# Side-chain changes in a minibinder against a Cupriavidus surface antigen domain

A strand tryptophan, set among other aromatic side chains, is the landmark of this site on a surface antigen domain-containing protein from Cupriavidus. Helices and a long loop form much of the surrounding surface. The binder is a largely helical protein of 63 residues.

Target sequence: MRQIRSRHARVALLVLVMATAPAHAYFDYFLNGTVIGTLRKDEVPQYIHLYKDALANVPDGGTVPVQFPAVDRRPAITGTLTLERSRMEQGHKCRRVRSDLAQAGRKERWAGWFCQTPDGDWKRQTAKR

Starting binder sequence: EEEEEEELFEEFEKMRPLFGFFVNGDYEPFLEYIMKNGNKEEMRRVLKEFERIFREEFFEFEE

In silico complex, binder last:
């Protein structure tokens, strides 16, 4: 009964009890409704880095390719990031970026405004309703 | 099993930066709470909610 009360040990114990083959496929299904959701854990920081580099360095009208090869049962992801336009808002640089992704015949477009934070990072600008 | 737990944890860790960058990082305390206190069914529900938000916030998804 060591560390059963610990949050990590508790979760690990529950997962071990549920060791069945269908559970693996169930989790994949949970996120298969979007192309971006099928990114692997190690691919997420690569995609975000590509996005942030594009925000910082690519001029308006420019594009950057997106490529993640097929791996295991995850089909390849391809596409582009497009820097559409820039403006200043409340003293911060903001840019609109569009992501066009394709995977196994499905397509997914993602667009939004991102504003530079005081520390030089980038955050999605959430529109007020 | 250990593989299933790792997948669930990895999905949360994967979704944190995606959610923070593409949607809103203000959910970080909530995500930390779920990882700390949530059971498997709560974690799955939160991951399903992430998928819904990505589809609705991105609004131009192709089916």
């Amino acid at each position: 009964m060591r560390q059963i009360r610990s949050r990590h040990a508790r979760v690990a114990l529950l997962v071990l009890v549920m060791a069945t083959a269908p559970a693996h496929a169930y989790f994949d299904y949970f996120l298969n409704g979007t192309v971006i959701g099928t990114l692997r854990k190690d691919e997420v920081p690569q995609y975000i880095h590509l996005y942030k580099d594009a925000l910082a360095n690519v001029p308006d009208g420019g594009t950057v390719p997106v490529q993640f090869p097929a791996v295991d049962r995850r089909p390849a992801i391809t596409g582009t990031l497009t820097l559409e336009r820039s403006r200043m808002e409340q003293g911060h640089k903001c840019r609109r970026v569009r992501s066009d992704l394709a995977q196994a015949g499905r397509k997914e477009r993602w667009a939004g405004w991102f504003c530079q934070t005081p520390d030089g990072d980038w955050k999605r600008q959430t529109a007020k309703r | 099993e250990e593989e299933e737990e790792e997948e669930l944890f990895e999905e949360f860790e994967k979704m944190r930066p995606l959610f923070g960058f593409f949607v809103n990082g203000d959910y970080e305390p909530f995500l930390e709470y779920i990882m700390k206190n949530g059971n498997k069914e709560e974690m799955r529900r939160v991951l399903k909610e992430f998928e819904r938000i990505f589809r609705e916030e991105f609004f131009e998804f192709e089916e």

All structures and outcomes here are computed, and none is measured in the laboratory. Each trial changes the best binder so far, called the reference, and is compared with it.

At the start, the binder's first helix runs from the target's loop at Phe27 to its helix at Val44. Binder Phe21 and Phe22 meet an aromatic patch that includes target Tyr51, Phe114 and the landmark Trp110. The binder's third helix lies against target Phe30, Thr34 and Trp110.

## Trial 1: Glu51 to Ser

Glu51 to Ser is flagged as a predicted affinity gain. In the binder's third helix, glutamate lies against target Gly33 and hydrogen-bonds to its backbone, whereas serine packs against target Phe30. The binder shifts, bringing its Phe54 onto target Trp110 and its Phe58 onto Ala111 and Gly112, while its Phe22 leaves Ile36 and Trp110. A small, uncharged side chain may let this helix settle better against the loop. Ser51 is carried forward.

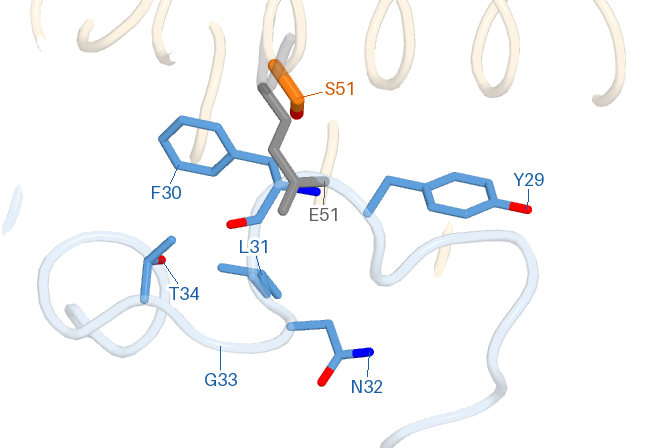
Glu51 to Ser beside target Phe30 and Gly33, with the old side chain in gray, the new one in orange and target residues in blue. In every panel, a dashed line is a polar contact in that particular model; some don't hold up in repeat predictions, and the text doesn't count them.

## Trial 2: Glu7 to Asp and Val23 to Pro

With Glu7 to Asp and Val23 to Pro, predicted binding is severely impaired. Both positions are in the first helix, where Glu7 sits near the like charge of target Asp28 and Val23 grazes target Arg124. The variant cannot be placed reliably. Proline could distort the helix beside binder Phe21 and Phe22, but the two effects cannot be separated.

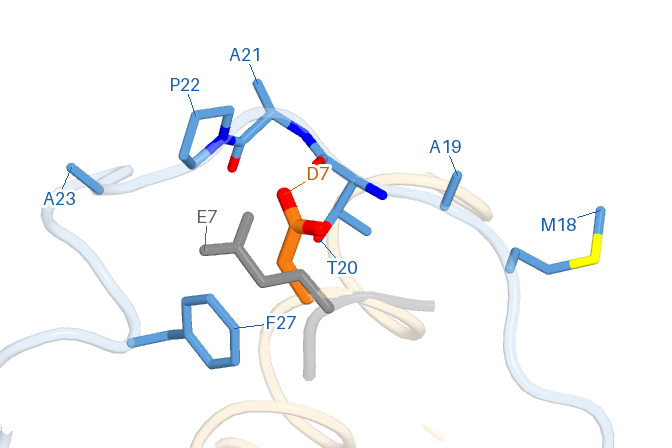
Glu7 to Asp near target Phe27, with the variant laid onto the earlier pose.

## Trial 3: Glu11 to Met

If Glu11 were changed to Met, binding would be expected to suffer badly. This first-helix glutamate rests against target Phe27, and the methionine variant has no dependable binding position. Methionine usually suits an aromatic neighbor, so that contact does not explain the loss.

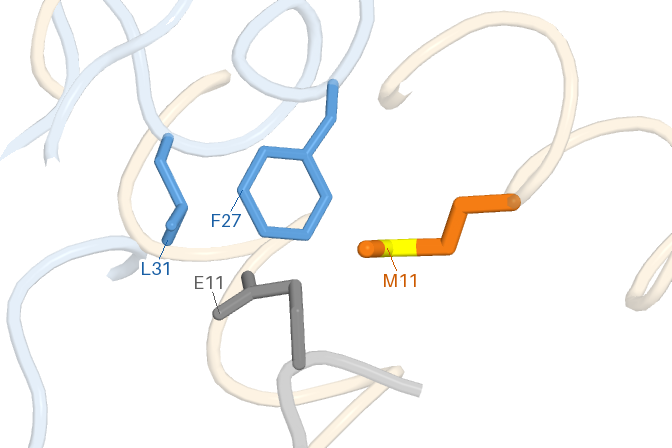
Glu11 to Met near target Phe27 and Leu31, superimposed on the earlier pose.

## Trial 4: Lys14 to Glu and Glu57 to Pro

Grafting Lys14 to Glu and Glu57 to Pro onto the reference greatly loosens its modelled grip. Lys14, in the first helix, hydrogen-bonds to the backbone of target Gly37 and Leu39 and packs against Lys41 and Val44. Glu57, in the third, forms a salt bridge with target Arg124. No convincing complex emerges. One change removes a hydrogen-bond donor and the other puts proline in a helix, so either could contribute.

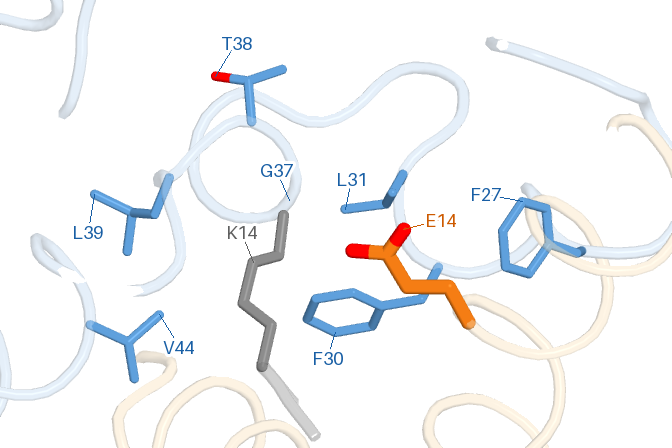
Lys14 to Glu near target Gly37, Leu39 and Val44, laid onto the earlier pose.

## Trial 5: Phe21 to His and Met35 to Leu

Phe21 to His with Met35 to Leu seems to hurt predicted binding greatly. Phe21 projects from the first helix into a pocket of target Ile48, Tyr51, Lys52, Phe114 and Trp122. Met35, in the second helix, has no persistent target contact. The variant's placement is uncertain. A smaller, more polar ring in this greasy pocket is the likelier cause, though it is not tested alone.

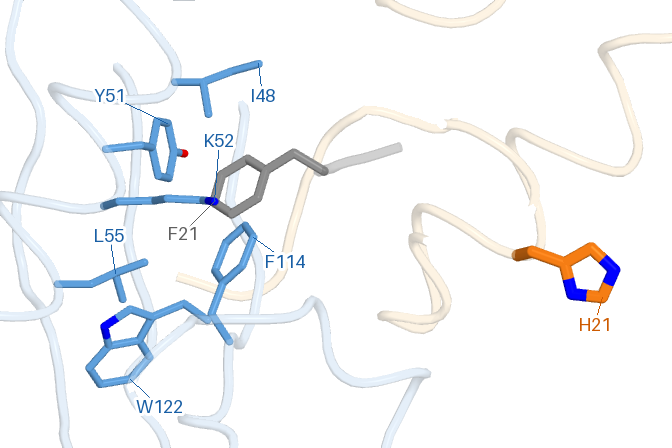
Phe21 to His among target Ile48, Tyr51, Phe114 and Trp122, superimposed on the earlier pose.

## Trial 6: Glu3 to Met

If Glu3 to Met goes ahead, the reference is predicted to remain by far the better binder. Glu3, near the start of the first helix, makes no lasting target contact, yet the variant lacks a reliable pose. The contacts offer no explanation.

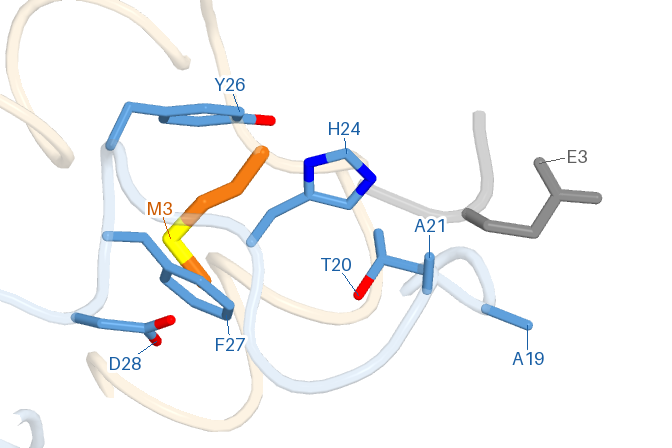
Glu3 to Met near target His24, Tyr26 and Phe27, laid onto the earlier pose.

## Trial 7: Lys14 to Glu

Lys14 to Glu alone is flagged as a predicted affinity loss. Glutamate still touches target Lys41 but gives up Val44 and the hydrogen bonds to Gly37 and Leu39. The binder moves, losing its Glu10 salt bridge to target Lys41 and its Pro17 contact with Val44. Binder Asn24 reaches target Thr126 and binder Arg55 bonds to the Leu31 backbone, evidently without compensating. The target probably presents carbonyl oxygens to position 14, and a carboxylate cannot donate to them.

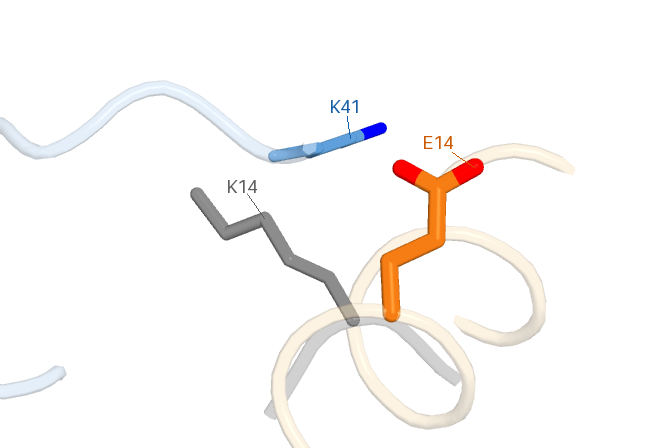
Lys14 to Glu beside target Lys41, with the old binder laid onto the new pose.

## Trial 8: Lys14 to Leu

The Lys14 to Leu variant is impaired in predicted binding. Leucine keeps the packing against target Val44 but neither the Lys41 contact nor the backbone hydrogen bonds. The pose shifts, and binder Glu10 again loses its salt bridge. Since a neutral side chain also falls short, the missing donor appears to matter, beyond any penalty for negative charge.

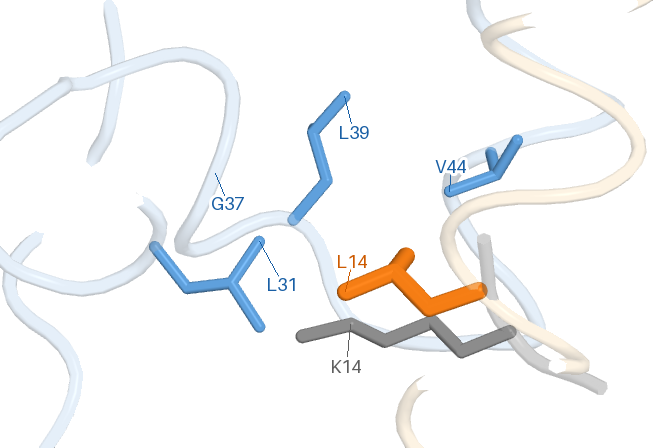
Lys14 to Leu near target Gly37, Leu39 and Val44, with the old binder laid onto the new pose.

## Trial 9: Phe21 to Asp and Lys36 to Phe

If Phe21 were changed to Asp and Lys36 to Phe, modelled binding would be heavily compromised. Lys36, in the second helix, has no regular target partner, whereas Phe21 fills the pocket by target Tyr51 and Phe114. No trustworthy pose is found. Burying a charge there should be costly, which fits the histidine result, although a second change again clouds the attribution.

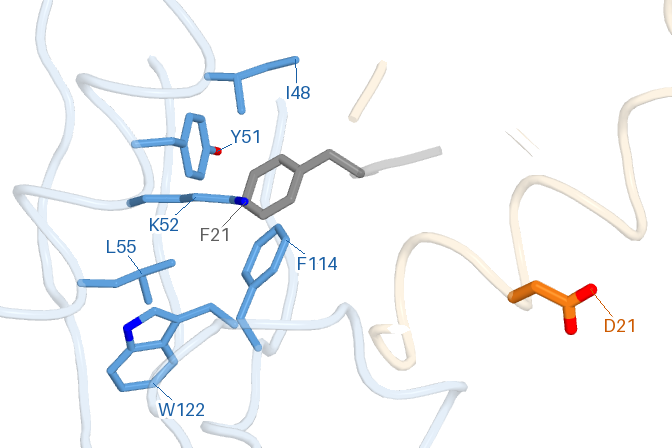
Phe21 to Asp among target Ile48, Tyr51 and Phe114, superimposed on the earlier pose.

## Trial 10: Arg55 to Tyr

Grafting Arg55 to Tyr onto the reference leaves its predicted grip about the same. This third-helix arginine hydrogen-bonds to the backbone of target Asn32. In a shifted pose, tyrosine instead lies against target Phe30 and Thr34, apparently an even trade of polar bonding for packing. Arg55 stays.

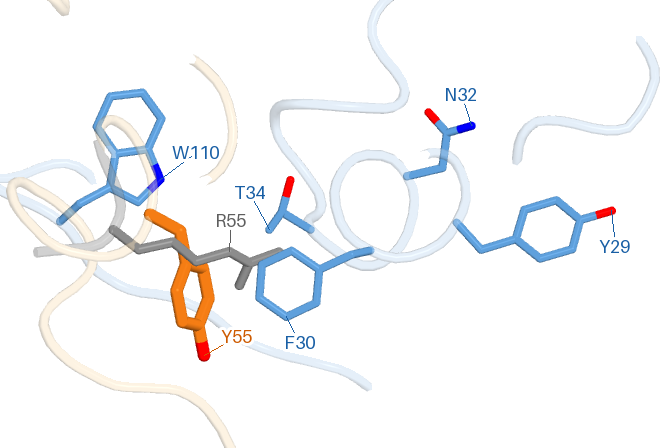
Arg55 to Tyr beside target Phe30, Asn32 and Thr34.

## Trial 11: Leu18 to Phe

Leu18 to Phe seems to do great harm to computed binding. Leucine sits in the first helix between target Phe30 and Val44, and the variant has no credible docked position. Both side chains are hydrophobic, so the ring is probably too large or rigid for the space.

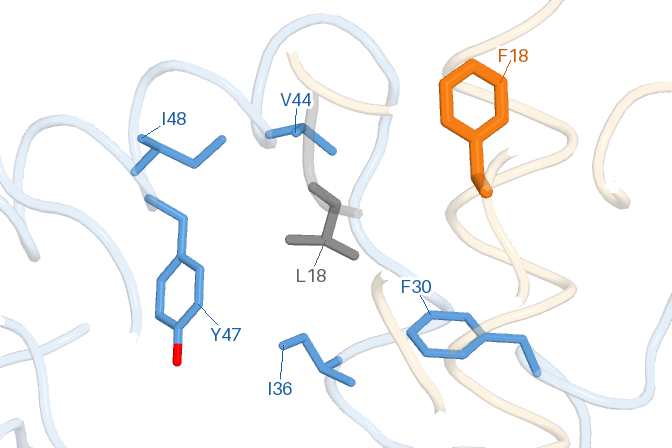
Leu18 to Phe among target Phe30, Ile36 and Val44, laid onto the earlier pose.

## Trial 12: Lys14 to Arg and Phe58 to Val

If Lys14 to Arg and Phe58 to Val go ahead, the reference is predicted to be outperformed. Arginine keeps the hydrogen bonds to target Gly37 and Leu39, adds one to the Phe30 backbone, and packs against Arg40 and Lys41 while leaving Val44. Its branched donor group plausibly suits these backbone acceptors.

In the third helix, Phe58 touches target Trp110, Ala111, Gly112, Phe114 and Arg124, with a backbone hydrogen bond to Ala111. Valine retains only Trp110. The pose shifts, and binder Glu60 loses its packing and backbone bond with target Arg109. Neither change can be credited alone, and both are carried forward.

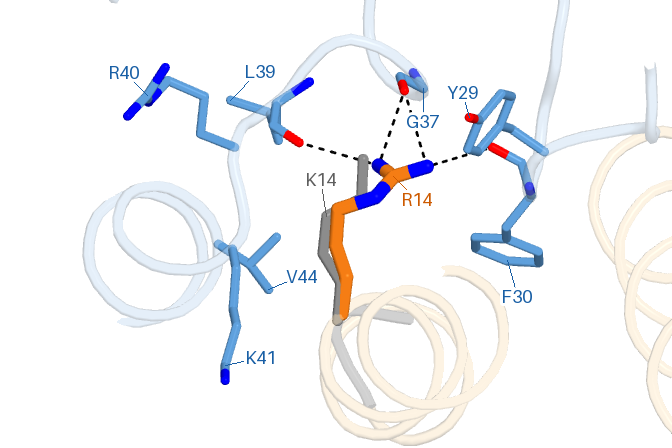
Lys14 to Arg beside target Phe30, Gly37, Leu39 and Lys41.

## Trial 13: Arg55 to Trp and Phe59 to Arg

Arg55 to Trp with Phe59 to Arg is flagged as a large predicted affinity loss. Arg55 now only brushes target Leu31 and Thr34, and tryptophan packs against Thr34. Phe59, in the binder's terminal loop, spans target Thr34, Ile36, Glu108 and Trp110, of which arginine keeps only Trp110.

The binder moves, its Arg14 and Leu18 losing target Phe30 while its Lys48 finds Ala23 and Tyr26. The earlier tolerance of tyrosine at 55 points toward the loss of Phe59, but tryptophan is bulkier and may share the blame.

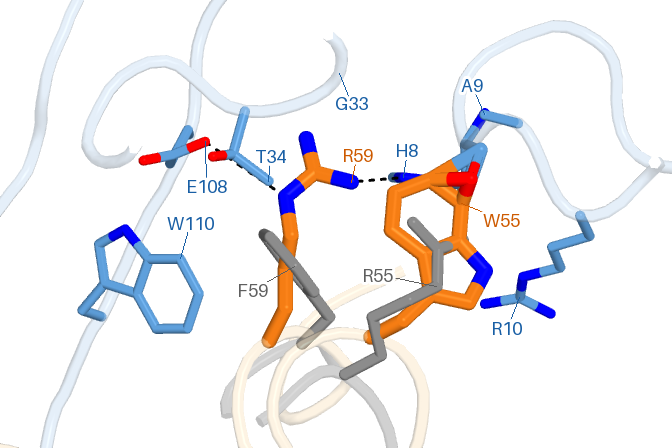
Phe59 to Arg and Arg55 to Trp near target Thr34, Glu108 and Trp110, with the old binder laid onto the new pose.

## Trial 14: Arg14 to Glu

For Arg14 to Glu, predicted binding is sharply impaired. The hydrogen bonds to target Phe30, Gly37 and Leu39 vanish, leaving only packing against Lys41. In the shifted pose, binder Glu10 loses its salt bridge and binder Ser51 leaves target Leu31. The result reinforces the inference that position 14 needs a long, positively charged donor.

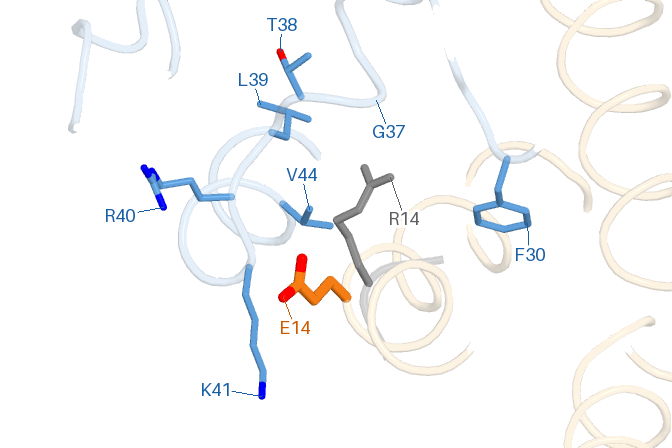
Arg14 to Glu beside target Phe30, Gly37, Leu39 and Lys41.

## Trial 15: Glu10 to Arg and Phe22 to Asn

If Glu10 were changed to Arg and Phe22 to Asn, predicted binding would be essentially untouched. Both lie in the first helix. Arg10 gives up the salt bridge with target Lys41 and finds no stable partner. Phe22 packs against target Tyr47, Tyr51, Trp110 and Phe114 and makes a backbone hydrogen bond with Arg124, whereas asparagine only skims the last three.

Binder Glu4 gains target Phe27, which hardly explains why such losses are tolerated. Neither original residue appears indispensable, but the reference stays.

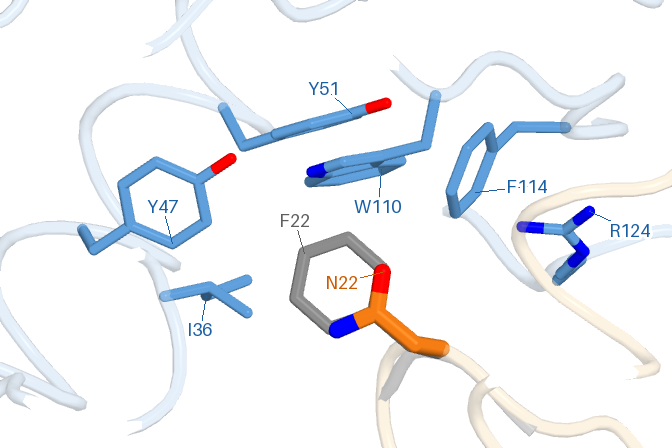
Phe22 to Asn among target Tyr47, Tyr51, Trp110 and Phe114.

## Trial 16: Glu11 to Met

Grafting Glu11 to Met onto the present reference loosens its computed grip. Glutamate now packs against target Tyr29 and Phe30 and hydrogen-bonds to the Phe30 backbone, while methionine touches Phe27 instead. Binder Leu47 gains target Phe30, but binder Arg14 loses its bonds to Phe30 and Leu39, and the Glu10 salt bridge breaks. Glu11 may help organize this polar network, and methionine fares worse in both backgrounds.

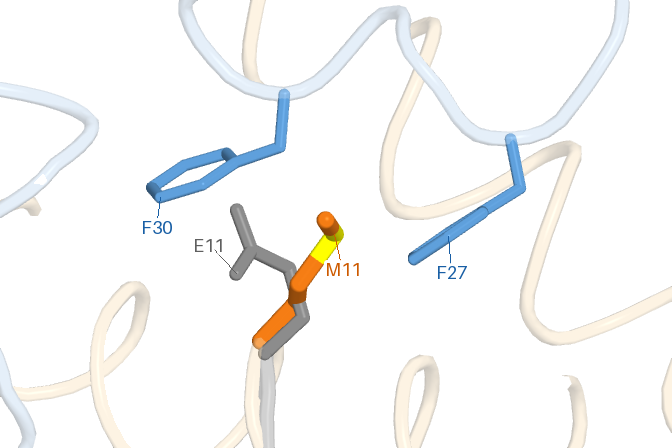
Glu11 to Met near target Phe27 and Phe30, with the old binder laid onto the new pose.

## Trial 17: Met15 to Leu

The Met15 to Leu change seems to hurt modelled binding. This first-helix methionine packs against target Phe30, whereas leucine makes only glancing contact with Phe30 and Leu31. As the pose shifts, binder Leu8 and Leu47 take up Phe30, and binder Arg14 and Leu18 lose it. A flexible, unbranched chain may accommodate the ring better.

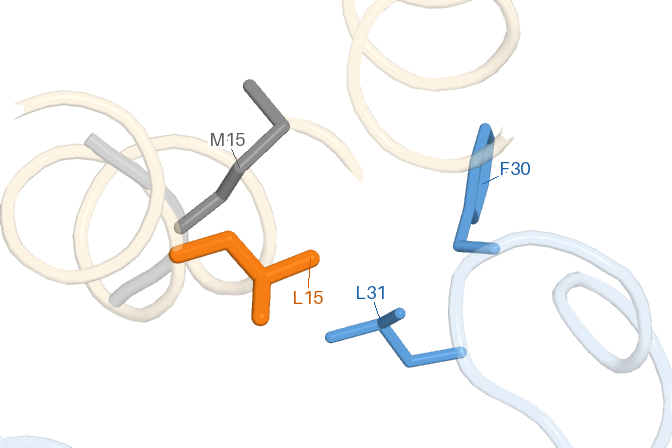
Met15 to Leu beside target Phe30 and Leu31.

## Trial 18: Gly25 to Asp

If Gly25 to Asp goes ahead, the variant is expected to outperform the reference. Glycine, in the loop after the first helix, has no consistent target contact. Aspartate forms a salt bridge with target Lys123, although binder Glu60 loses one with target Arg96. The new charge pair probably secures the edge of the interface beyond the aromatic patch. Asp25 is carried forward.

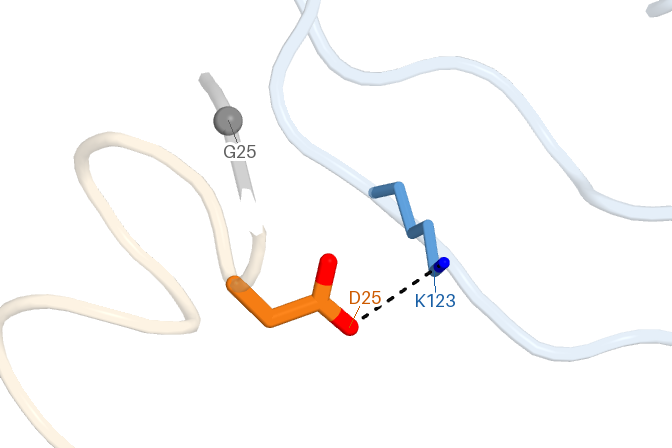
Gly25 to Asp beside target Lys123, with the old binder laid onto the new pose.

## Trial 19: Glu62 to Ser

Glu62 to Ser is flagged as about neutral for predicted affinity. Glutamate in the binder's tail has no fixed partner, and serine only grazes target Lys107, Glu108 and Arg109. Binder Glu60 regains its Arg96 salt bridge and binder Glu4 meets target Ala25, while binder Glu13, Phe22 and Phe59 lose packing on target Lys41, Ile36 and Glu108, respectively. These shifts apparently cancel, and Glu62 stays.

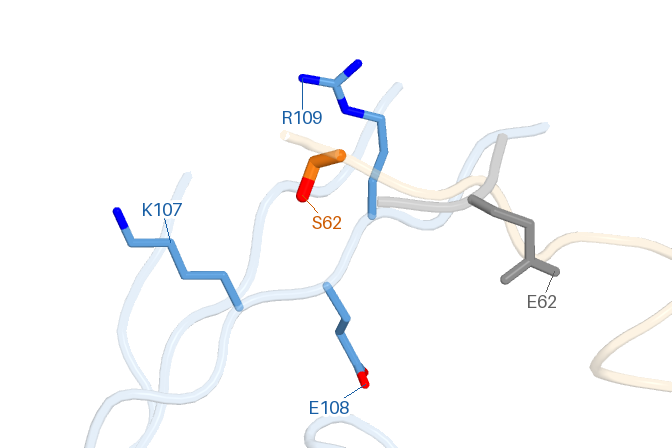
Glu62 to Ser near target Lys107, Glu108 and Arg109, with the old binder laid onto the new pose.

## The final design

The best design carries Glu51 to Ser, Lys14 to Arg, Phe58 to Val and Gly25 to Asp. It is predicted to bind far better than the start, with a confidently modelled interface.

Final binder sequence: EEEEEEELFEEFERMRPLFGFFVNDDYEPFLEYIMKNGNKEEMRRVLKEFSRIFREEVFEFEE

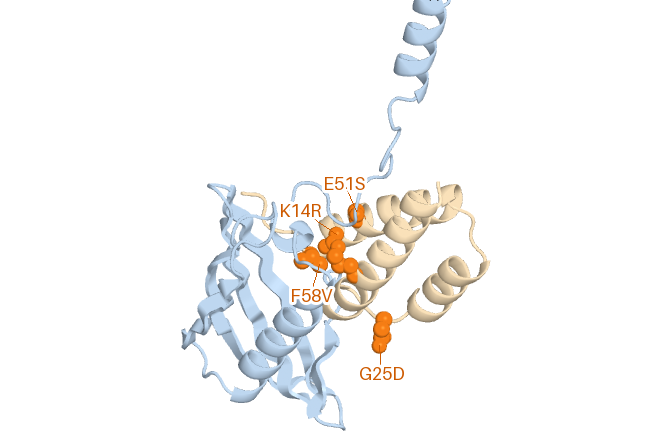
The whole final complex, with the target in pale blue, the binder in pale orange and side chains that differ from the start as orange spheres.

## What the predictions favor

The clearest preference is for a long, positive donor at binder position 14, facing the backbone of target Phe30, Gly37 and Leu39. Lysine serves, and arginine, introduced together with Val58, appears in the best design. Nearby, the predictions favor Glu11, flexible Met15 and compact Leu18 around target Phe30.

Large hydrophobic rings appear suited to binder position 21, against target Tyr51 and Phe114, and position 59, against Trp110, though both inferences rest on paired changes. A small polar residue is favored at binder position 51, beside the target's loop, and aspartate at 25, opposite target Lys123. Binder positions 10, 22, 55 and 62 each tolerate the replacement in at least one variant.

The predictions argue against glutamate or leucine at binder position 14, methionine at 3 or 11, leucine at 15 and phenylalanine at 18. More tentatively, they disfavor polar residues at 21, arginine at 59 alongside tryptophan at 55, and proline within the helices.